# Swapping side chains on a strand-rich site: a surface-adhesin E family protein

A lone glutamate on a loop gives this site its most distinctive feature: a negative charge at the edge of a patch built largely from greasy strand residues. The target is a surface-adhesin E family protein from Brevundimonas, and the sequence shown may be one domain of it. The binder is an 87-residue minibinder. Every structure and outcome here is computed; none has been measured.

Target sequence: MRISMMAAAGAALAMTVAGAAAAQTPPANTGPYYIADGGAENAFIIAGGTRARRGDIGMVTAVVLISEAAQAESSGIARLDMAYEFQCSSNRLRNTSSGFYRPDGSLVEVLVNEPEWEPVAAGATSETMKRYACDGTLPEDAEPFADLGIVTQAYLSWAADQ

Starting binder sequence: RRRRRRRRRRRRLEELLAIADFYIDIMIKFNVMPSDAAIRDQAKRLLRALVDAGGDDEDEVQREAIEFIFSRILKRLSDDDDDDDDD

Predicted complex (target, then binder):
């Protein structure tokens, strides 16, 4: 239950503590995890257990891990979880909610949106996420990580050498 | 004039702007080249939600934060264009 610190307890508590627009539930975040893209400042991770497809709508959470160097520039945010929906036939996406987390895993804020659909950009990380959400297609040579902590440590160690 | 309260407000605003700027940068990296209007609307919604979550309702602080975020977003879009041609 590594994610239990996240706010599993927090649906009610986050609602009372946040106090903003509406009490909000952060995006689901369950493994297995696959690295979709990575750089010196951040990595995009597929939270594989969050995949769902309802008709033409594919869903997945993109987990963004932030390198230690970059965390200082984001007011100490270490992870951003972004729930995405994809229109699989028309190749569009929208972000429906996001959760911001500190290095200790505590939840800072949840944003819930009802944005318009936008095109998936060819060659972007969102296209990789769309292929997984819609078809279950993983990135080429994807390595599964069972645990968020493991994939986080793997990225942070790699980023520190860049 | 309460310097202590103004310093707390300024620090809080700077923290919210850093979070907003970071979130927008991530959104752009995730799905390269969303339209300017879409980025602007997401920035407005993000900033308002973060300010509201902070519990501060002062209209002037909110307006300044929105305007700063807009200028940062425009700067980031300009920097992306520069990478295409000048190097």
């Amino acid at each position: 239950m590594r994610i239990s610190m996240m706010a599993a307890a927090g649906a009610a508590l986050a609602m009372t503590v946040a106090g903003a627009a509406a009490a909000q539930t952060p995006p689901a975040n369950t493994g297995p995890y696959y690295i979709a893209d990575g750089g010196a400042e951040n990595a995009f991770i597929i939270a594989g257990g969050t995949r769902a497809r309802r008709g033409d709508i594919g869903m997945v959470t993109a987990v963004v891990l932030i390198s230690e160097a970059a965390q200082a520039e984001s007011s100490g945010i270490a992870r951003l979880d972004m729930a995405y929906e994809f229109q699989c036939s028309s190749n569009r996406l929208r972000n429906t909610s996001s959760g911001f987390y500190r290095p200790d895993g505590s939840l800072v804020e949840v944003l819930v949106n009802e944005p318009e659909w936008e095109p998936v950009a060819a060659g972007a990380t969102s296209e990789t996420m769309k292929r997984y959400a819609c078809d279950g297609t993983l990135p080429e040579d994807a390595e599964p990580f069972a645990d968020l902590g493991i994939v986080t440590q793997a990225y942070l160690s790699w980023a520190a050498d860049q | 004039r309460r310097r202590r309260r103004r310093r707390r407000r300024r620090r809080r605003l700077e923290e919210l702007l850093a979070i907003a700027d970071f979130y927008i940068d991530i959104m752009i990296k995730f799905n390269v080249m969303p339209s300017d209007a879409a980025i602007r609307d997401q920035a407005k919604r993000l900033l308002r939600a973060l300010v509201d979550a902070g519990g501060d309702d002062e209209d002037e602080v909110q307006r300044e934060a929105i305007e700063f975020i807009f200028s940062r977003i425009l700067k980031r879009l300009s920097d992306d264009d520069d990478d295409d041609d000048d190097d």

The glutamate is the target's Glu41. In the starting model, the binder's Lys29 forms a salt bridge with it, while the binder's Asp25 sits nearby with the same charge. Helix 1 of the binder lays Phe22, Tyr23, Ile26 and Phe30 over the target's strands. Asn31, in the loop that follows, hydrogen-bonds to the target's Ser126 and to the backbone of Pro119 and Ala121. Helix 2 adds Leu46 and Leu50. Each trial below is compared with the parent sequence, the best design so far.

## Trial 1: V32P, M33G, Q42M

What happens when the loop after helix 1 is rebuilt with proline and glycine, and helix 2 gains a methionine? Val32 only grazes the target's Ala121 and Ala124; Met33 and Gln42 have no steady contact.

Result: predicted binding is improved, and all three changes join the parent sequence. Pro32 now packs against Ala121 and Ala124, while Gly33 and Met42 still touch nothing steadily. The pose also shifts. Proline's rigidity may help the loop, but the changes came together and cannot be ranked.

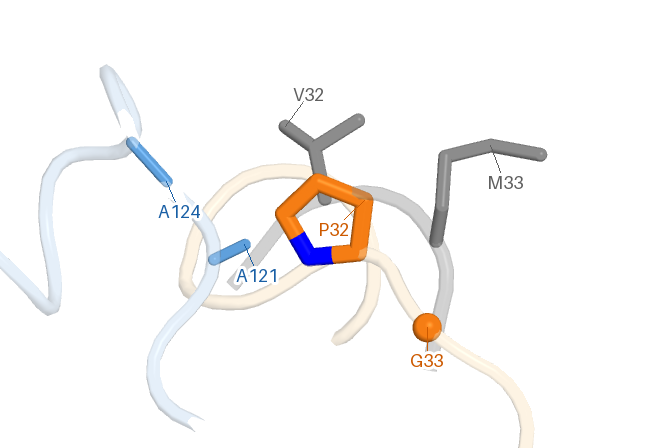
V32P and M33G near the target's Ala121 and Ala124, with old side chains gray, new ones orange and target residues blue. In every panel, a dashed line is a polar contact in that particular model; the discussion ignores those that don't recur across predictions.

## Trial 2: N31K, D41I, L46F, L50I

Can a positive charge replace the loop asparagine while helix 2 becomes greasier? Asn31 packs on the target's Leu93 and Ser126 and holds its hydrogen bonds there. Leu46 lightly meets Leu111; Asp41 and Leu50 lack steady contacts.

Result: this variant scores below the parent sequence, which stays. Lys31 gains a salt bridge with the target's Glu118 but loses every hydrogen bond Asn31 made. Phe46 reaches Phe100. One new charge pair perhaps does not repay several lost polar contacts, though the other changes may contribute.

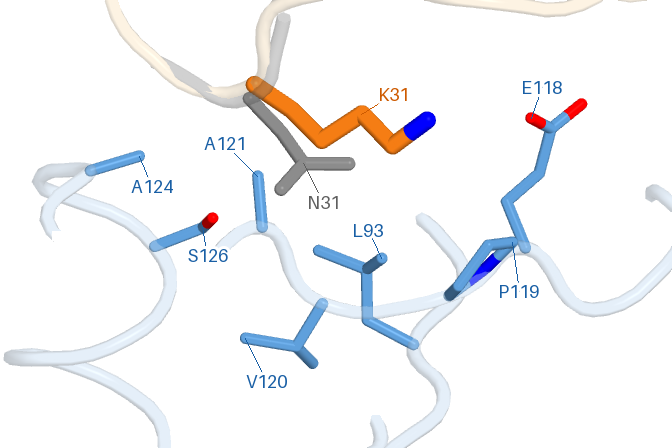
N31K beside the target's Leu93, Glu118, Pro119, Ala121 and Ser126.

## Trial 3: I26T, K44Q

Does the middle of helix 1 need a fully greasy side chain? Ile26 packs on the target's Phe44 and Val64. Lys44, on helix 2, touches nothing steadily.

Result: predicted binding is about unchanged, so the parent sequence stays. Thr26 meets Phe44, Val64, Leu80 and Met82 in a shifted pose. Threonine is more polar than isoleucine but keeps a methyl group, which may be enough to pack here.

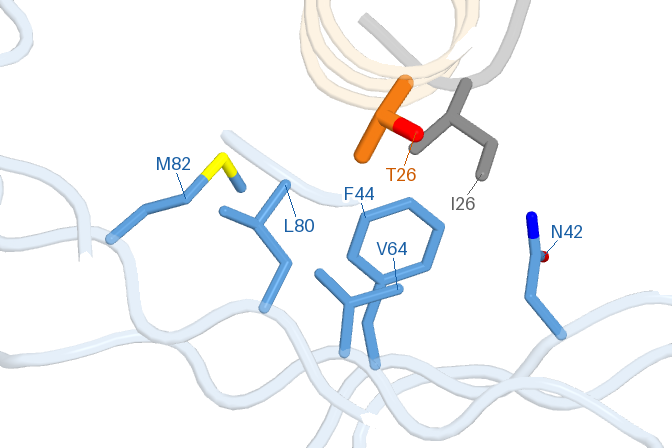
I26T among the target's Phe44, Val64, Leu80 and Met82.

## Trial 4: Y23F, K44L, A53G

How much does the tyrosine hydroxyl on helix 1 matter? Tyr23 packs on the target's Ser74 and Phe100 and hydrogen-bonds to the backbone of Ser74. Lys44 and Ala53, on helix 2, make no steady contact.

Result: the model sees little difference, and nothing is carried forward. Phe23 gives up the hydrogen bond but packs on Leu80, Phe100 and Leu111. The added greasy contact may offset the lost polar one.

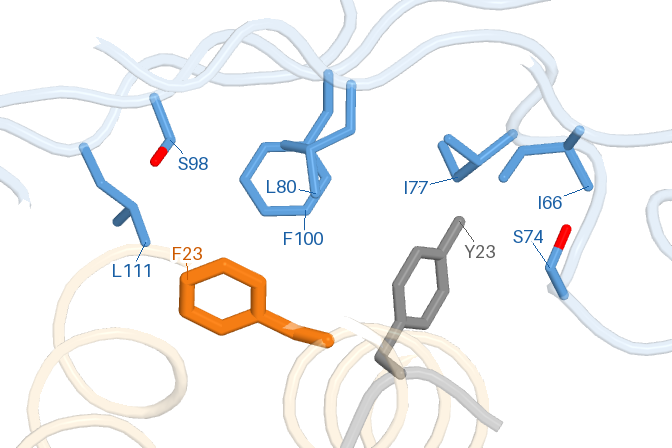
Y23F near the target's Ser74, Leu80, Phe100 and Leu111.

## Trial 5: I26S, F30I, K44L

Can two greasy positions on helix 1 shrink together? Ile26 packs on the target's Phe44 and Val64. Phe30 covers a wide patch including Phe44, Met82, Tyr84 and Met129, and its backbone hydrogen-bonds to Ser126. Lys44 is without steady contact.

Result: the variant ranks level with the parent sequence, which stays. Ser26 keeps only Met82, while Ile30 holds Phe44, Tyr84 and Ser126, backbone bonds included. The pose shifts and brings new salt bridges from the binder's Arg12 and Glu15 to the target's Glu109 and Arg102, which may compensate.

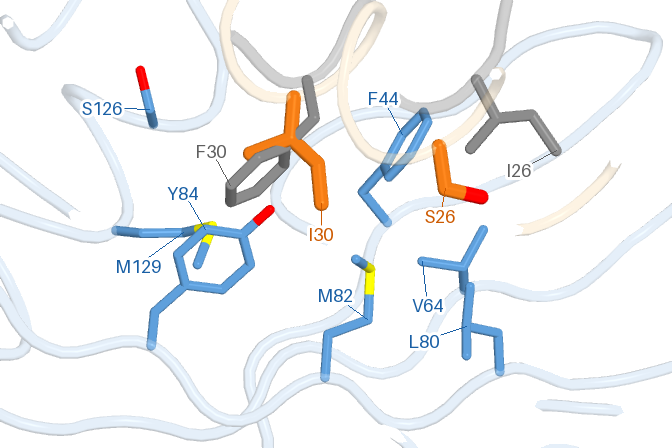
F30I and I26S by the target's Phe44, Met82, Tyr84 and Ser126.

## Trial 6: F30I, P34I, R45A, A49R

What if the smaller residue at position 30 is combined with a greasier loop and a relocated arginine? Phe30 makes the broad contacts just described. Pro34 touches nothing steadily, Arg45 packs on the target's Leu111, and Ala49 only brushes Glu109.

Result: this design is more likely to bind, by the model, and all four changes are kept. Ile30 retains Phe44, Met82, Tyr84 and Ser126; Ile34 packs on Glu118; Ala45 makes only light contact. Arg49 forms a salt bridge with Glu109 and hydrogen-bonds to the backbone of Val110. Opposite charges plausibly help there, but no change is isolated.

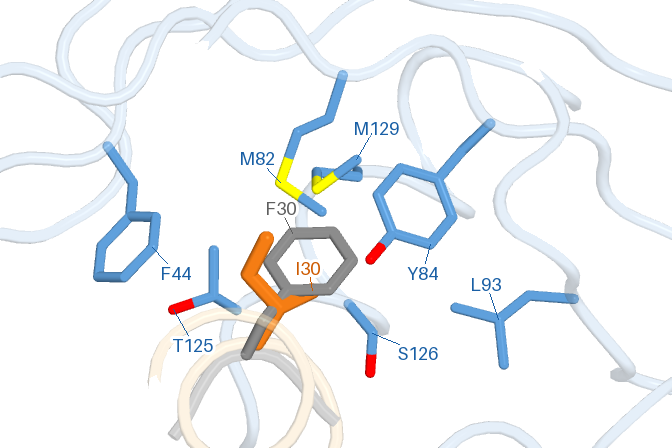
F30I near the target's Phe44, Met82, Tyr84 and Ser126.

## Trial 7: I19L, Y23V, N31F

Can three contact residues be traded for purely greasy ones? Ile19 packs on the target's Phe100. Tyr23 packs on several strand residues and hydrogen-bonds to Asn95 and Ser98. Asn31 keeps its bonds to Ser126 and to the backbone of Pro119 and Ala121.

Result: predicted binding is much weaker, and the parent sequence stays. The model no longer places the binder reliably, so new contacts cannot be read. Valine and phenylalanine cannot make the side-chain hydrogen bonds of Tyr23 and Asn31, a likely part of the loss.

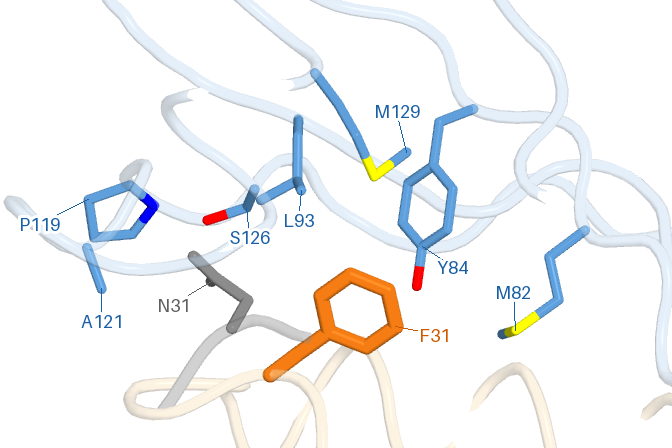
N31F laid onto the earlier design's pose, near the target's Leu93, Pro119, Ala121 and Ser126.

## Trial 8: M27F, A38E

Is there room for an aromatic ring on helix 1 and a charge at the start of helix 2? Met27 lightly touches the target's Met82, Tyr84 and Asn95; Ala38 packs on Glu118.

Result: the pair is predicted to diminish binding greatly and is dropped. Phe27 packs on Met82. Glu38 touches Pro115 and Glu118, placing two negative charges close together, and that repulsion is a probable cost.

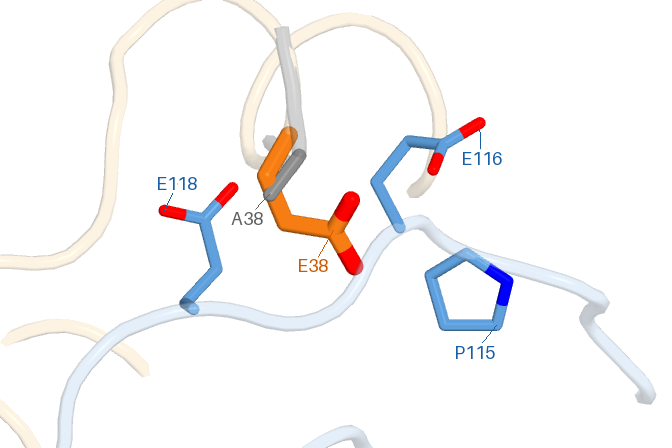
A38E facing the target's Pro115 and Glu118.

## Trial 9: E15L, F22L

Would leucine serve at two sites on helix 1? Glu15 has no steady contact, while Phe22 packs on the target's Ile66 and Ser74.

Result: predicted binding is stronger, and both leucines enter the parent sequence. Leu15 packs on Ser75. Leu22 reaches Ile66, Gln71, Ile77 and Leu80, so the smaller side chain may fit this greasy pocket better.

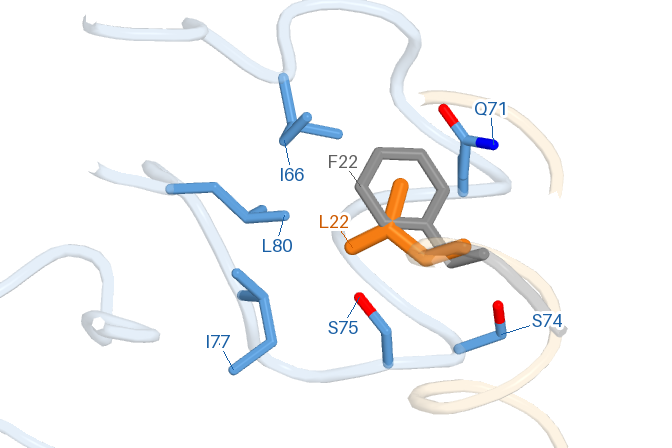
F22L among the target's Ile66, Gln71, Ser74, Ile77 and Leu80.

## Trial 10: I34Y, M42T, L50D

Can the loop and helix 2 take more polar groups? Ile34 packs on the target's Glu118, Met42 on Asn95 and Pro115, and Leu50 on Glu109.

Result: the variant scores below the parent sequence, which stays. Tyr34 still packs on Glu118, but Thr42 and Asp50 lose their steady contacts. Shorter, more polar side chains probably cover this surface less well.

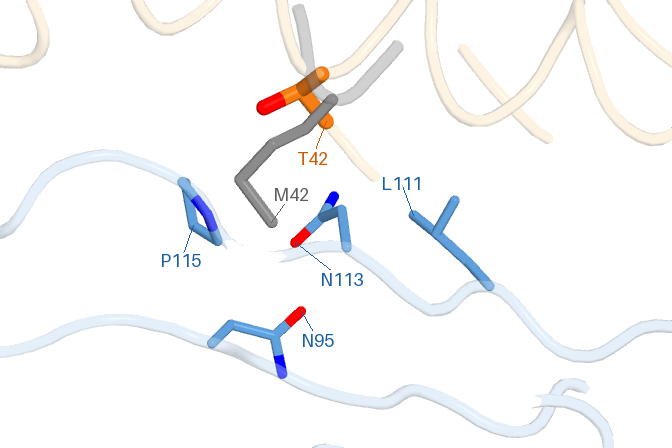
M42T near the target's Asn95 and Pro115.

## Trial 11: I26S, G54A

How does serine at position 26 fare in the newer parent sequence? Ile26 now packs on the target's Val64, Ile66 and Met82. Gly54, on helix 2, touches nothing steadily.

Result: predicted binding is reduced, and neither change is kept. Ser26 retains only Met82. Its small, polar side chain likely leaves the greasy surface less well covered.

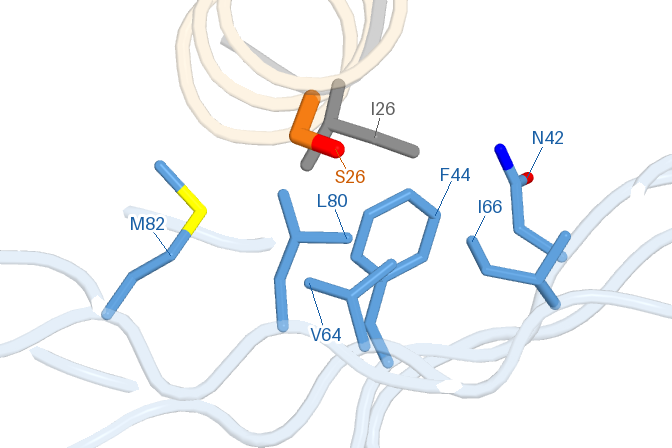
I26S beside the target's Val64, Ile66 and Met82.

## Trial 12: A45F, L46V

Can bulk move from one helix 2 position to its neighbor? Ala45 barely meets the target's Leu111 and Asn113, while Leu46 packs on Phe100.

Result: the swap is less likely to bind, by the model, and is discarded. Phe45 packs on Val112 and Asn113, but Val46 has no steady contact. The shorter valine may fall short of Phe100.

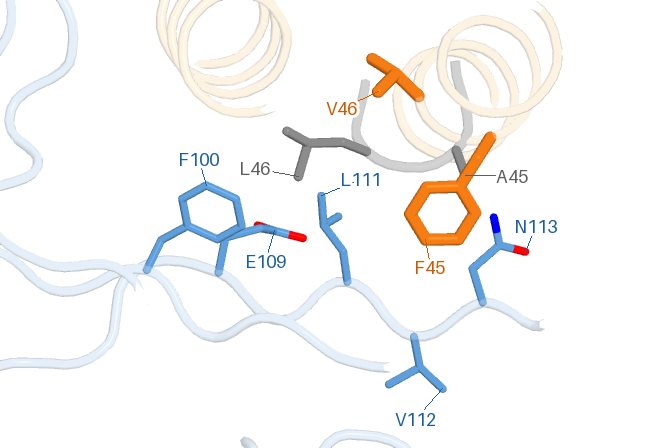
A45F and L46V near the target's Phe100, Val112 and Asn113.

## Trial 13: A18L, I30A, R49H, L50V

What follows from resizing four contact residues? Ala18 packs on the target's Ser74 and Ser75; Ile30 on Phe44, Met82, Tyr84 and Ser126; Leu50 on Glu109. Arg49 holds its salt bridge with Glu109.

Result: predicted binding is weaker, and the parent sequence stays. Leu18 keeps Ser75, Ala30 keeps Phe44 and its backbone bonds, and Val50 loses steady contact. His49 hydrogen-bonds to Glu109, without the salt bridge. Lost greasy cover is one likely cause among several.

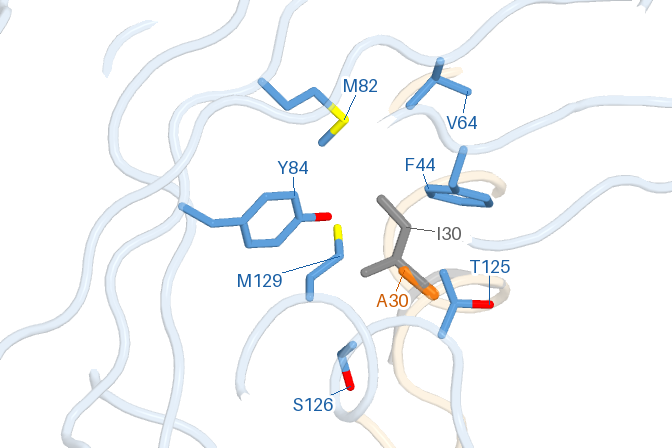
I30A near the target's Phe44, Met82, Tyr84 and Ser126.

## Trial 14: I26N, A38S, Q62K, D84M

Can polar side chains find partners at positions 26 and 38? Ile26 packs on the target's Val64, Ile66 and Met82, and Ala38 on Glu118. Gln62, on helix 3, and Asp84, in the tail, have no steady contact.

Result: the model ranks this variant lower, and nothing is kept. Asn26 hydrogen-bonds to Asn42 and Ser38 to Glu118, but Asn26 loses all its greasy packing, which the new bond may not repay.

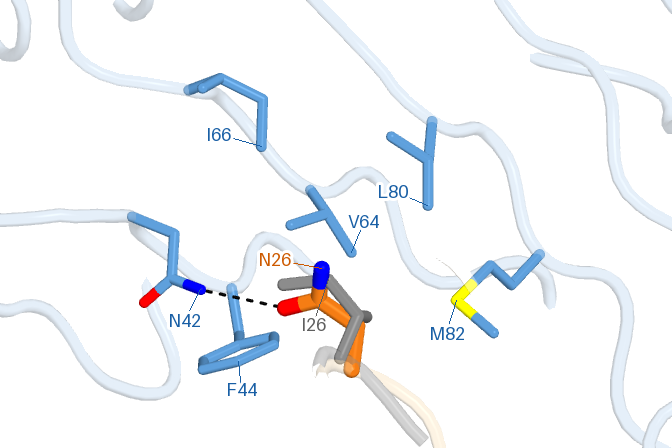
I26N by the target's Asn42, Val64, Ile66 and Met82.

## Trial 15: L15Y, M27A, I30R, L46F

Could arginine at position 30 reach polar partners around the greasy patch? Ile30 packs on the target's Phe44, Met82, Tyr84 and Ser126. Leu15 packs on Ser75, Met27 grazes Met82, and Leu46 packs on Phe100.

Result: predicted binding falls far below the parent sequence, which stays. Arg30 forms a salt bridge with the target's Asp37 and hydrogen bonds with Asn42 and Thr125, yet loses Met82 and Tyr84. Tyr15 meets Val108, Ala27 nothing, and Phe46 adds Leu111. Placing a charge by a greasy patch is a plausible cost, not an isolated one.

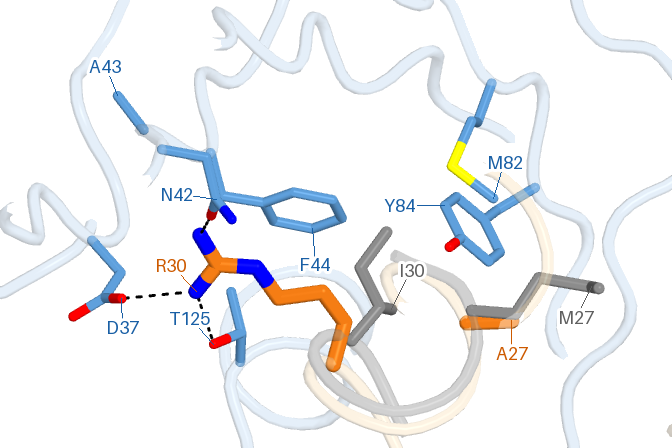
I30R and M27A near the target's Asp37, Asn42, Phe44, Met82 and Thr125.

## Trial 16: L15R, I69L, K75R

Does position 15 accept a positive charge? Leu15 packs on the target's Ser75. Ile69 and Lys75, both on helix 3, have no steady contact.

Result: the set is predicted to boost binding, and all three changes are carried forward. Arg15 still packs on Ser75, and the helix 3 residues still touch nothing steadily. The contacts do not explain the gain.

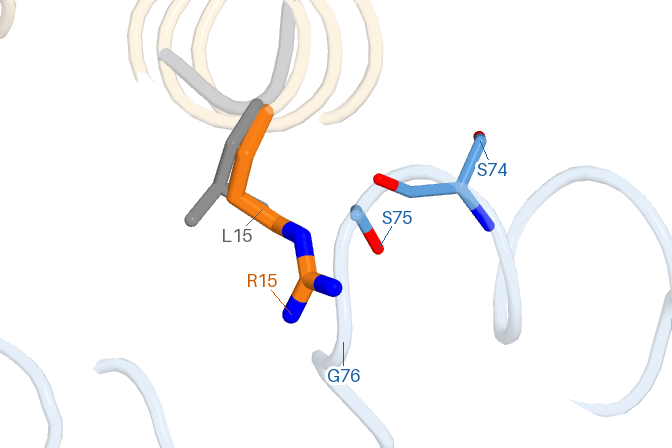
L15R near the target's Ser74, Ser75 and Gly76.

## The design that leads

The sequence from trial 16 is the overall best, predicted to bind far better than the start.

Final binder sequence: RRRRRRRRRRRRLERLLAIADLYIDIMIKINPGISDAAIRDMAKALLRRLVDAGGDDEDEVQREAIEFLFSRILRRLSDDDDDDDDD

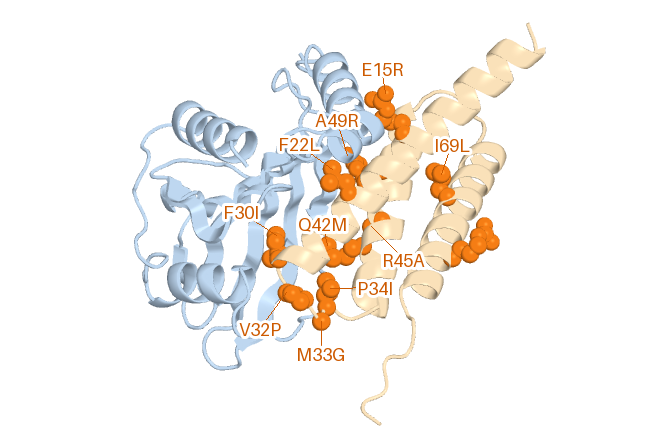
The whole final complex, with the target pale blue, the binder pale orange and the side chains that differ from the start as orange spheres.

## What this target wants from a binder

The predictions favor a greasy face on helix 1. Leu22, Ile26 and Ile30 cover the target's strands, and medium-sized side chains suit them. Position 26 tolerated threonine or serine early on, but serine and asparagine came with losses later. At position 30, alanine and arginine appeared only in weaker variants. Tyr23 is best kept aromatic: phenylalanine held level, while valine came with a collapse.

Around that face, the predictions favor polar anchors: Lys29 for Glu41, Asn31 for the loop and Ser126, and Arg49 for Glu109. Both replacements of Asn31 came with losses. On helix 2, Met42, Leu46 and Leu50 add greasy cover, and no substitute tried for them in this frame helped. Small Ala38 suits the surface by Glu118, where an added negative charge is best avoided. Position 15 is more open, since leucine and arginine both came with gains. Most changes were tested in groups, so these are leanings, not proofs.